Mutations in a minibinder against hemolysin-coregulated protein

The binder covered an exposed strand edge of hemolysin-coregulated protein from Alteromonadales, along with the helix beside it and an acidic loop at the strand's end. All structures and binding effects here are model predictions, and experiments could show something different.

Target: MAIYLEFEGIKGNVTAEGFENHVLVDSVSFGVSRGLTMESGKMANREVGKPNVSEVSLTKKADNSVSALFKEAVSGSSGKKVTLKFVRTGSDKVEEFMQYALQDCLVSSYHIAADGDEEPTENLTLSFSKCEINYTDYDGSNKSGSPQRAGYDLTSAKAL

Starting binder, 84 residues: GRLMTEAELRERVRAIAARYPNVTLTIERIPAPSPARADEPAYELDMVKHPKADGSDRERRFNMRGNARLVQLHIRLLEEALRQ

Predicted starting complex, target first:
């Protein structure tokens, strides 16, 4: 299983057919939480806040995308479309089985560590306004099945 | 290009922080990442770009650890990125 990143306007080193110039990602994490608020001195009610979707955190080895991702982190002002694609080995080639499509992405933090023994490692966090998850089952013909879709729009605080 | 001395790197960092008041930028010398590289200085470069008072942008962070050549490259890239 591999994770490929498609960041609008940025090229990486992936050469797999159908995923050329994507960025290879080692790990991805994010979650959803809901804040609870309590007024001082009142325990009878617990206010349930709007869901908070954490920023996406990802790790990668340094590649061709270093300068462009750095510039996005420091001075990117317009959100970009970012898609994380989860692929697996199929019968003939790698196949995408799930993707997270993030809208209006900004790189909110960027960390690089270089120890001189390997390629530098990078950790990024992505802020976004909307997330859509697409999952695809294959029917045994190496063609996609019906996608499953779920998402959340942070600008409107609504489920998609 | 020519590798900058630690004093030159620190002066560049100070100049960036002076020019961009919404940017906190620091450089610190750190222990070598391995004994095989003990004679090569390593640094941590850390930036926080604070949002403007009018709320028109978001906090941005950059951090790196690396040798002087890598730090010098990223200081130059940072100067270019902040100039836009």
């Amino acid at each position: 299983m591999a994770i490929y990143l498609e960041f609008e306007g940025i090229k990486g080193n992936v050469t797999a057919e159908g995923f050329e110039n994507h960025v290879l990602v080692d790990s991805v994490s994010f979650g959803v939480s809901r804040g609870l608020t309590m007024e001082s001195g009142k325990m009878a009610n617990r206010e349930v806040g709007k869901p908070n979707v954490s920023e996406v955190s990802l790790t990668k080895k340094a590649d061709n995308s270093v300068s462009a991702l750095f510039k996005e982190a420091v001075s990117g002002s317009s959100g970009k479309k970012v898609t994380l694609k989860f692929v697996r080995t199929g019968s003939d080639k790698v196949e995408e089985f799930m993707q997270y499509a993030l809208q209006d992405c900004l790189v909110s933090s960027y960390h690089i560590a270089a120890d001189g023994d390997e390629e530098p490692t990078e950790n990024l966090t992505l802020s976004f306004s909307k997330c859509e998850i697409n999952y695809t089952d294959y029917d045994g013909s190496n063609k996609s099945g019906s996608p499953q879709r779920a998402g959340y729009d942070l600008t409107s605080a609504k489920a998609l | 290009g020519r590798l900058m001395t630690e004093a030159e790197l620190r002066e560049r960092v100070r100049a960036i922080a002076a020019r961009y008041p919404n940017v906190t930028l620091t450089i610190e010398r750190i222990p070598a990442p391995s004994p095989a590289r003990a004679d090569e200085p390593a640094y941590e470069l850390d930036m926080v770009k604070h949002p403007k008072a009018d709320g028109s942008d978001r906090e941005r962070r950059f951090n790196m650890r690396g040798n002087a050549r890598l730090v010098q490259l990223h200081i130059r890239l940072l100067e270019e990125a902040l100039r836009q």

The binder's third strand paired with the target's backbone from Ser108 to Ala114. Its second helix lay against the target's helical Phe70 and Val74, and one of its loops touched the target's Asp115 and Gly116. Each design was compared with the baseline, the best binder up to that point.

K49L, in the binder's second strand, was predicted to weaken binding. Lys49 had hydrogen-bonded to the backbone of target Val74, near the end of the helix. Leucine has no side-chain donor to replace that bond, though its own placement was uncertain.

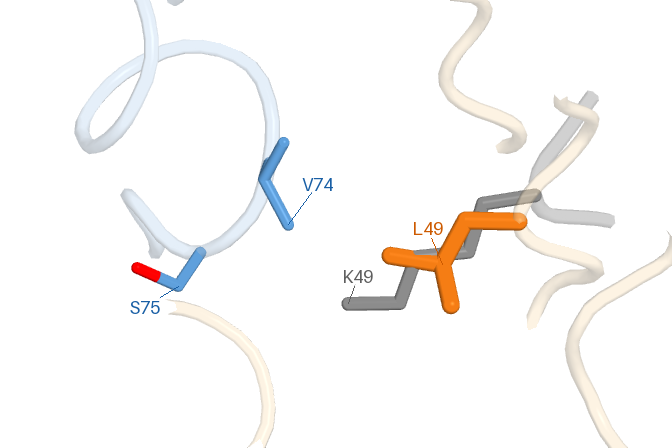
K49L near target Val74 and Ser75, with the old side chain in gray, the new one in orange and target residues in blue. These views use one predicted model apiece and draw its polar contacts as dashes; the description keeps to bonds found in a majority of the models.

L70M, in the binder's second helix, was predicted to be harmless, with no gain. Leu70 had only grazed target Ala114, and methionine only grazed target Pro120, so one marginal contact replaced another.

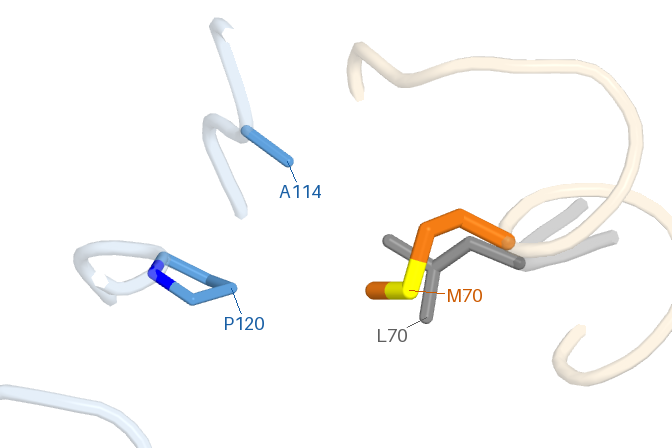
L70M with target Ala114 and Pro120.

L70V also left predicted binding about the same. Valine packed against target Ala114, while binder Arg37 lost its contact with target Gly116. The two changes may have offset each other.

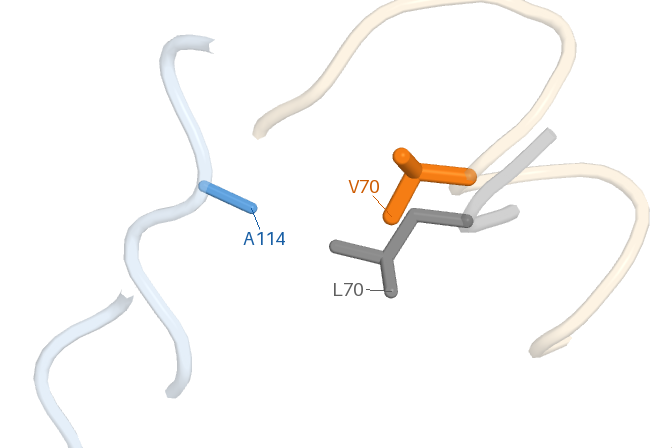
L70V with target Ala114.

F62N, in the binder's third strand, made little computed difference. Phe62 had packed against target Phe70, Tyr110 and Ile112, whereas asparagine kept only Phe70. The contacts did not explain why losing this hydrophobic packing cost so little.

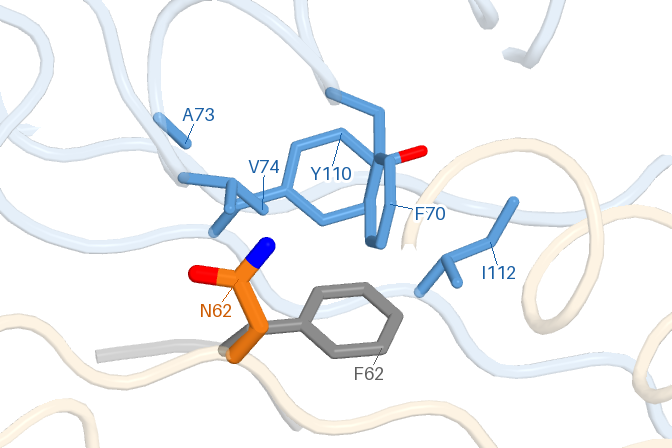
F62N among target Phe70, Tyr110 and Ile112.

At the binder's C-terminus, Q84H was computed to be neutral. Gln84 had touched and hydrogen-bonded to target Ser75, and histidine made no lasting contact. A bond at an exposed chain end competes with water and may have been worth little.

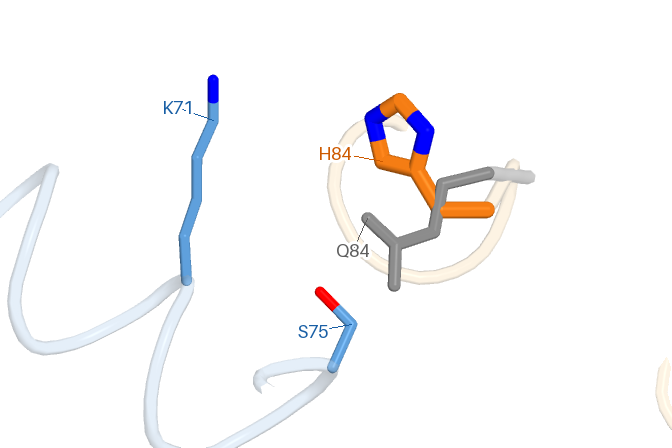
Q84H near target Lys71 and Ser75.

S34N, in a binder loop, was predicted to strengthen binding. Serine had only brushed target Asp117. Asparagine hydrogen-bonded to that residue and to the backbone of target Asp115, against which it also packed. Its longer amide side chain probably brought a donor within reach of the acidic loop. S34N joined the baseline.

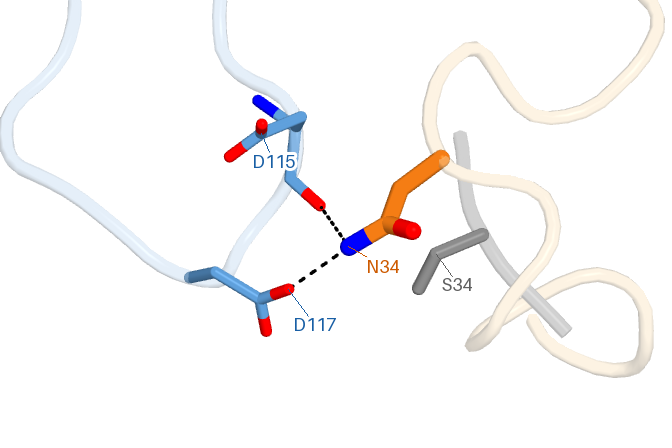
S34N with target Asp115 and Asp117.

L70F was computed to be favorable and was carried forward too. Where leucine had skimmed target Ile112 and Ala114, phenylalanine packed against both and against Pro120. Binder Phe62 and His74 lost their contacts with Ile112, but the broad ring apparently covered this nonpolar patch well enough to outweigh that.

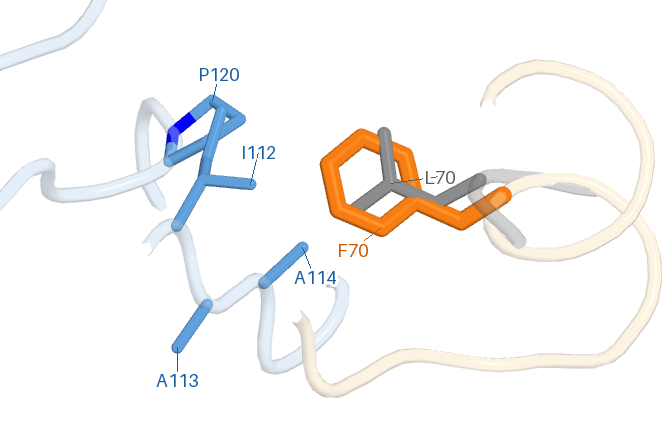
L70F with target Ile112, Ala114 and Pro120.

K49D was predicted to be very harmful. The lysine's hydrogen bond to the backbone of target Val74 gave way to a faint touch. Carbonyls at a helix's C-terminal end suit a positive donor, so both aspartate and leucine probably suffered from losing it, with aspartate adding a repulsive charge.

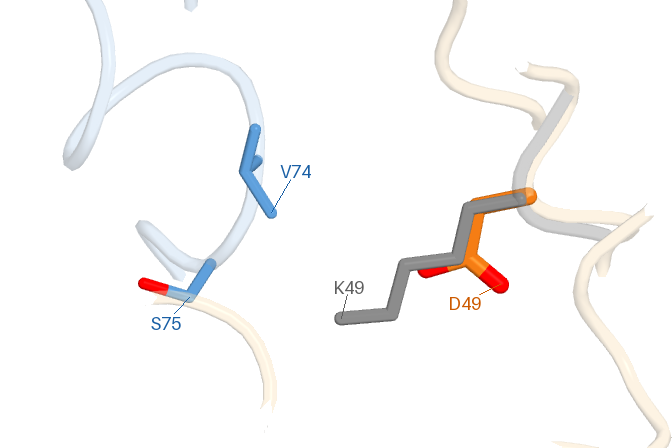
K49D near target Val74 and Ser75.

N63L, in the binder's third strand, was computed to be strongly unfavorable. Leucine preserved the backbone pairing with target Tyr110 and Ile112 and still packed on His111, but lost the asparagine's hydrogen bond to that histidine. Binder Phe62 regained target Ile112 without rescuing the design, which suggested that His111 needed a polar partner.

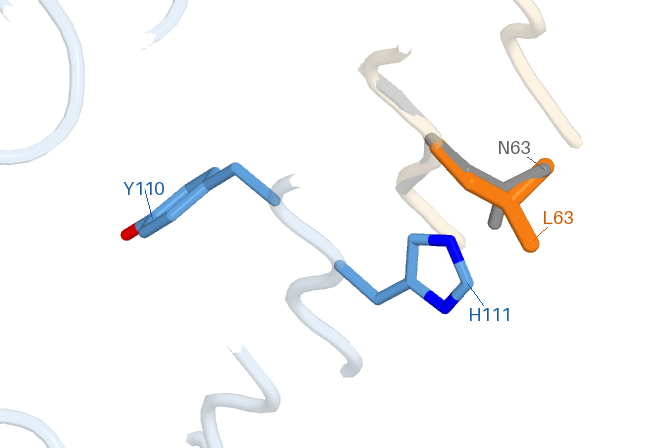
N63L with target Tyr110 and His111.

Predicted binding weakened with L78V, in the binder's second helix. Leu78 had packed against target Phe70 and Val74, and the shorter valine reached only Phe70. Binder Met47 picked up a contact with Val74, but binder Arg60 lost its hydrogen bond to the backbone of target Ala73. Leucine's extra length seemed useful for spanning the helix face.

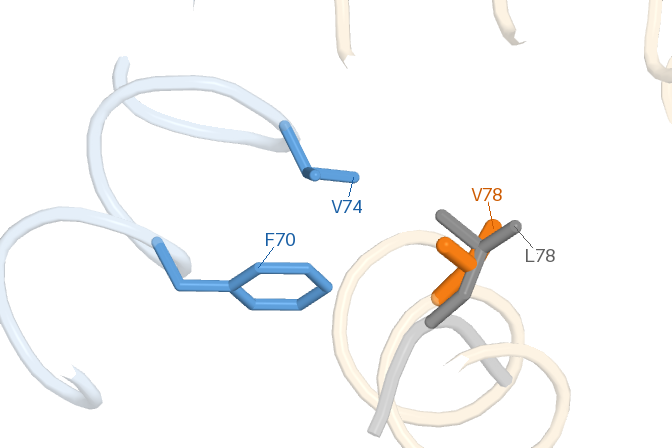
L78V with target Phe70 and Val74.

F70I was predicted to be harmful. Isoleucine held on to target Ala114 but gave up Ile112 and Pro120. Binder Phe62 recovered its contact with Ile112, while binder Asn34 lost its bond to the backbone of target Asp115. Like leucine, methionine and valine, isoleucine appeared unable to cover the patch as the ring did.

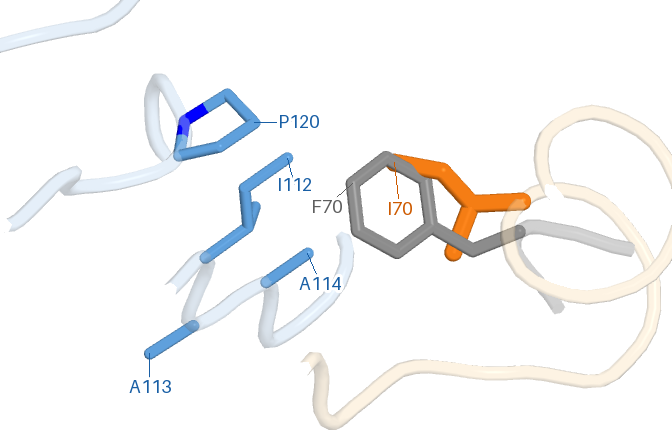
F70I with target Ile112, Ala114 and Pro120.

H74F, in the binder's second helix, was predicted to strengthen binding greatly. In the baseline, His74 packed only against target Phe70. Phenylalanine kept that contact and added target Val66, Tyr110 and Ile112. A larger, wholly nonpolar ring probably suited this hydrophobic groove between helix and strand better than a polar imidazole. This design became the baseline.

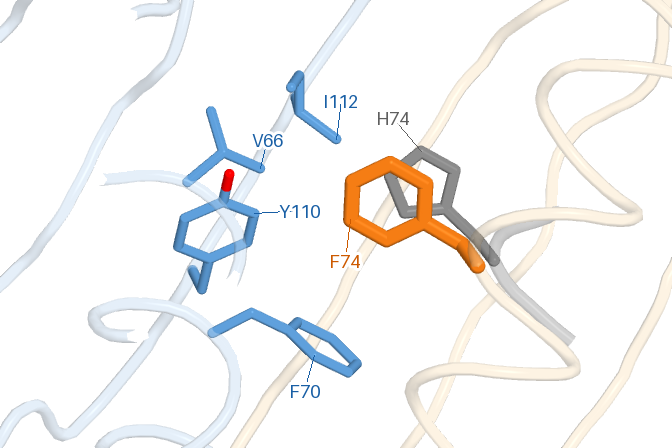
H74F among target Val66, Phe70, Tyr110 and Ile112.

For R60L, in the binder's third strand, the computed effect was highly unfavorable. Arg60 had hydrogen-bonded to the backbone of target Glu72, Ala73 and Gly76, capping the helix end. Leucine instead packed against target Ala73, Val74, Ser108 and Ser109. Binder Arg61 also lost its packing on target Ser109, and binder Ala81 its backbone bond to target Ser75. Nonpolar contact was apparently a poor substitute for the charged cap.

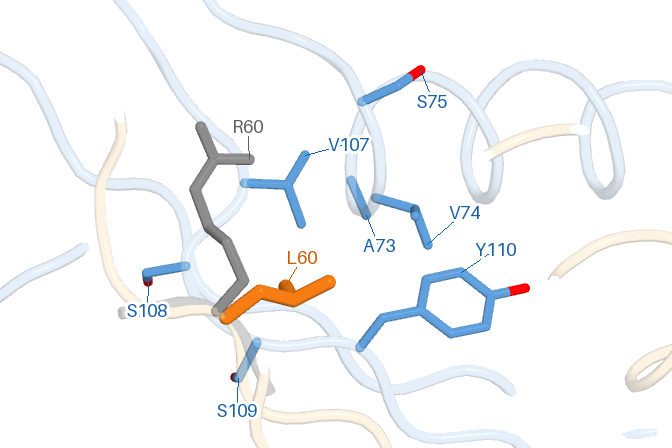
R60L near target Ala73, Val74, Ser108 and Ser109.

A53P, in a binder loop, had no appreciable predicted effect. Neither alanine nor proline made steady contact with the target, and the loop seemed to tolerate the more rigid residue.

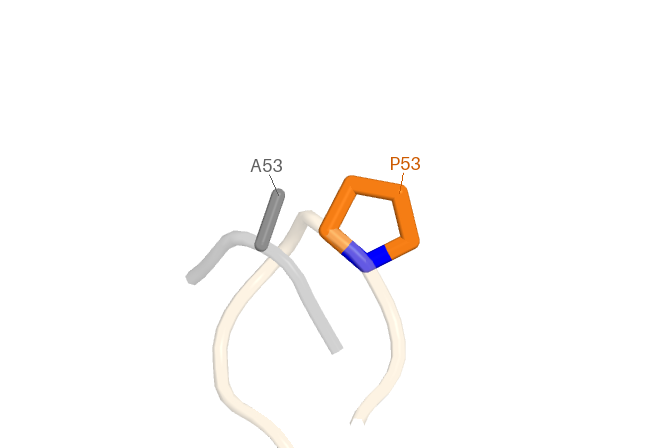
A53P, with no target residue close enough to show.

L73M was predicted to be harmless but brought no benefit. Although it lay in the binder's second helix, next to Phe74, neither side chain engaged the target consistently.

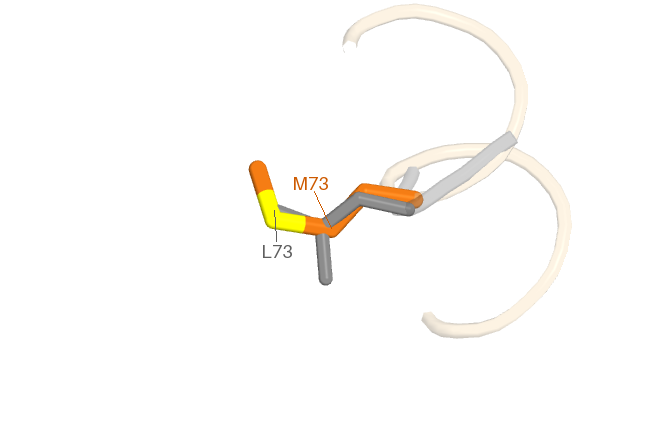
L73M, with no target residue in range.

With I27L, in the binder's first strand, computed binding was essentially unchanged. The swap exchanged similar hydrophobic side chains, neither of which had a stable contact with the target.

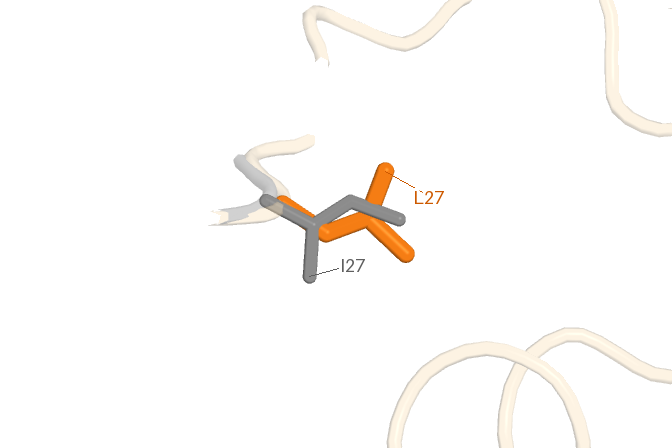
I27L, with no target residue nearby.

F74I was predicted to weaken binding sharply. It removed the ring that had packed against target Val66, Phe70, Tyr110 and Ile112. The isoleucine could not be placed with confidence, so its contacts were unknown. Taken with histidine, it suggested that the groove favored a side chain both aromatic and nonpolar.

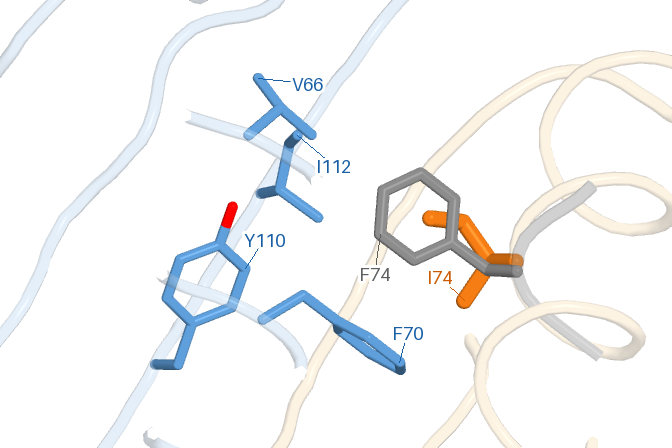
F74I among target Val66, Phe70, Tyr110 and Ile112.

F62Y was computed to be very unfavorable. Phe62 had packed on target Phe70 and Tyr110, whereas tyrosine shifted to target Ala73 and Val74, packing against them and hydrogen-bonding to their backbone. Hydrogen bonds were lost from binder Asn34 to target Asp115, from Asn63 to His111 and from Ala81 to Ser75. Since the smaller asparagine had been tolerated in an earlier baseline, the likely problem was that the added hydroxyl did not fit and displaced the binder.

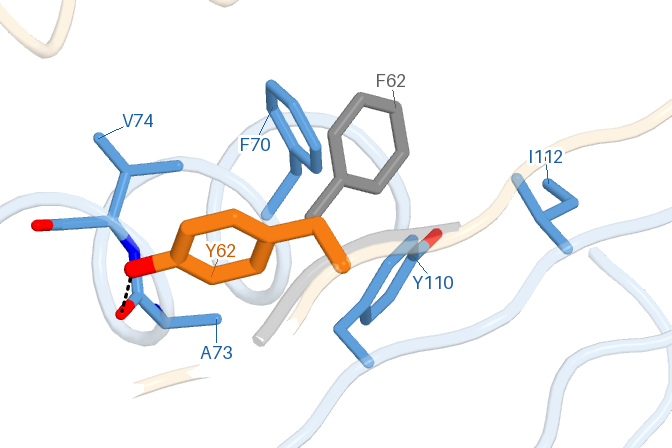
F62Y near target Phe70, Ala73, Val74 and Tyr110.

The best design overall was S34N+L70F+H74F. It was predicted to bind far more strongly than the starting binder, and its interface was modelled with confidence.

Final binder: GRLMTEAELRERVRAIAARYPNVTLTIERIPAPNPARADEPAYELDMVKHPKADGSDRERRFNMRGNARFVQLFIRLLEEALRQ

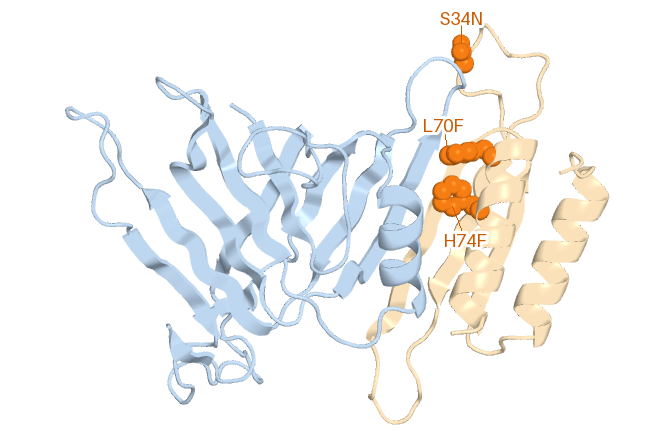
The final complex, with the target in pale blue, the binder in pale orange and the mutated side chains as orange spheres.

The predictions favored a binder that paired with the target's strand edge, through binder Arg61, Asn63 and Arg65, and laid aromatic rings over the neighboring hydrophobic surface. Phenylalanine at binder position 74 filled the groove lined by target Val66, Phe70, Tyr110 and Ile112, and phenylalanine at binder position 70 covered target Ile112, Ala114 and Pro120. Leucine at binder position 78 spanned target Phe70 and Val74.

Around that core, the predictions favored specific polar partners: binder Lys49 and Arg60 as positive donors to the end of the target helix, binder Asn63 for target His111, and binder Asn34 for the loop bearing target Asp115 and Asp117. They argued against leucine at binder positions 49, 60 and 63, a negative charge at 49, aliphatic replacements for the rings at 70 and 74, a shorter side chain at 78, and tyrosine at 62. The mutations tried at binder positions 27, 53, 73 and 84 made little difference to predicted binding.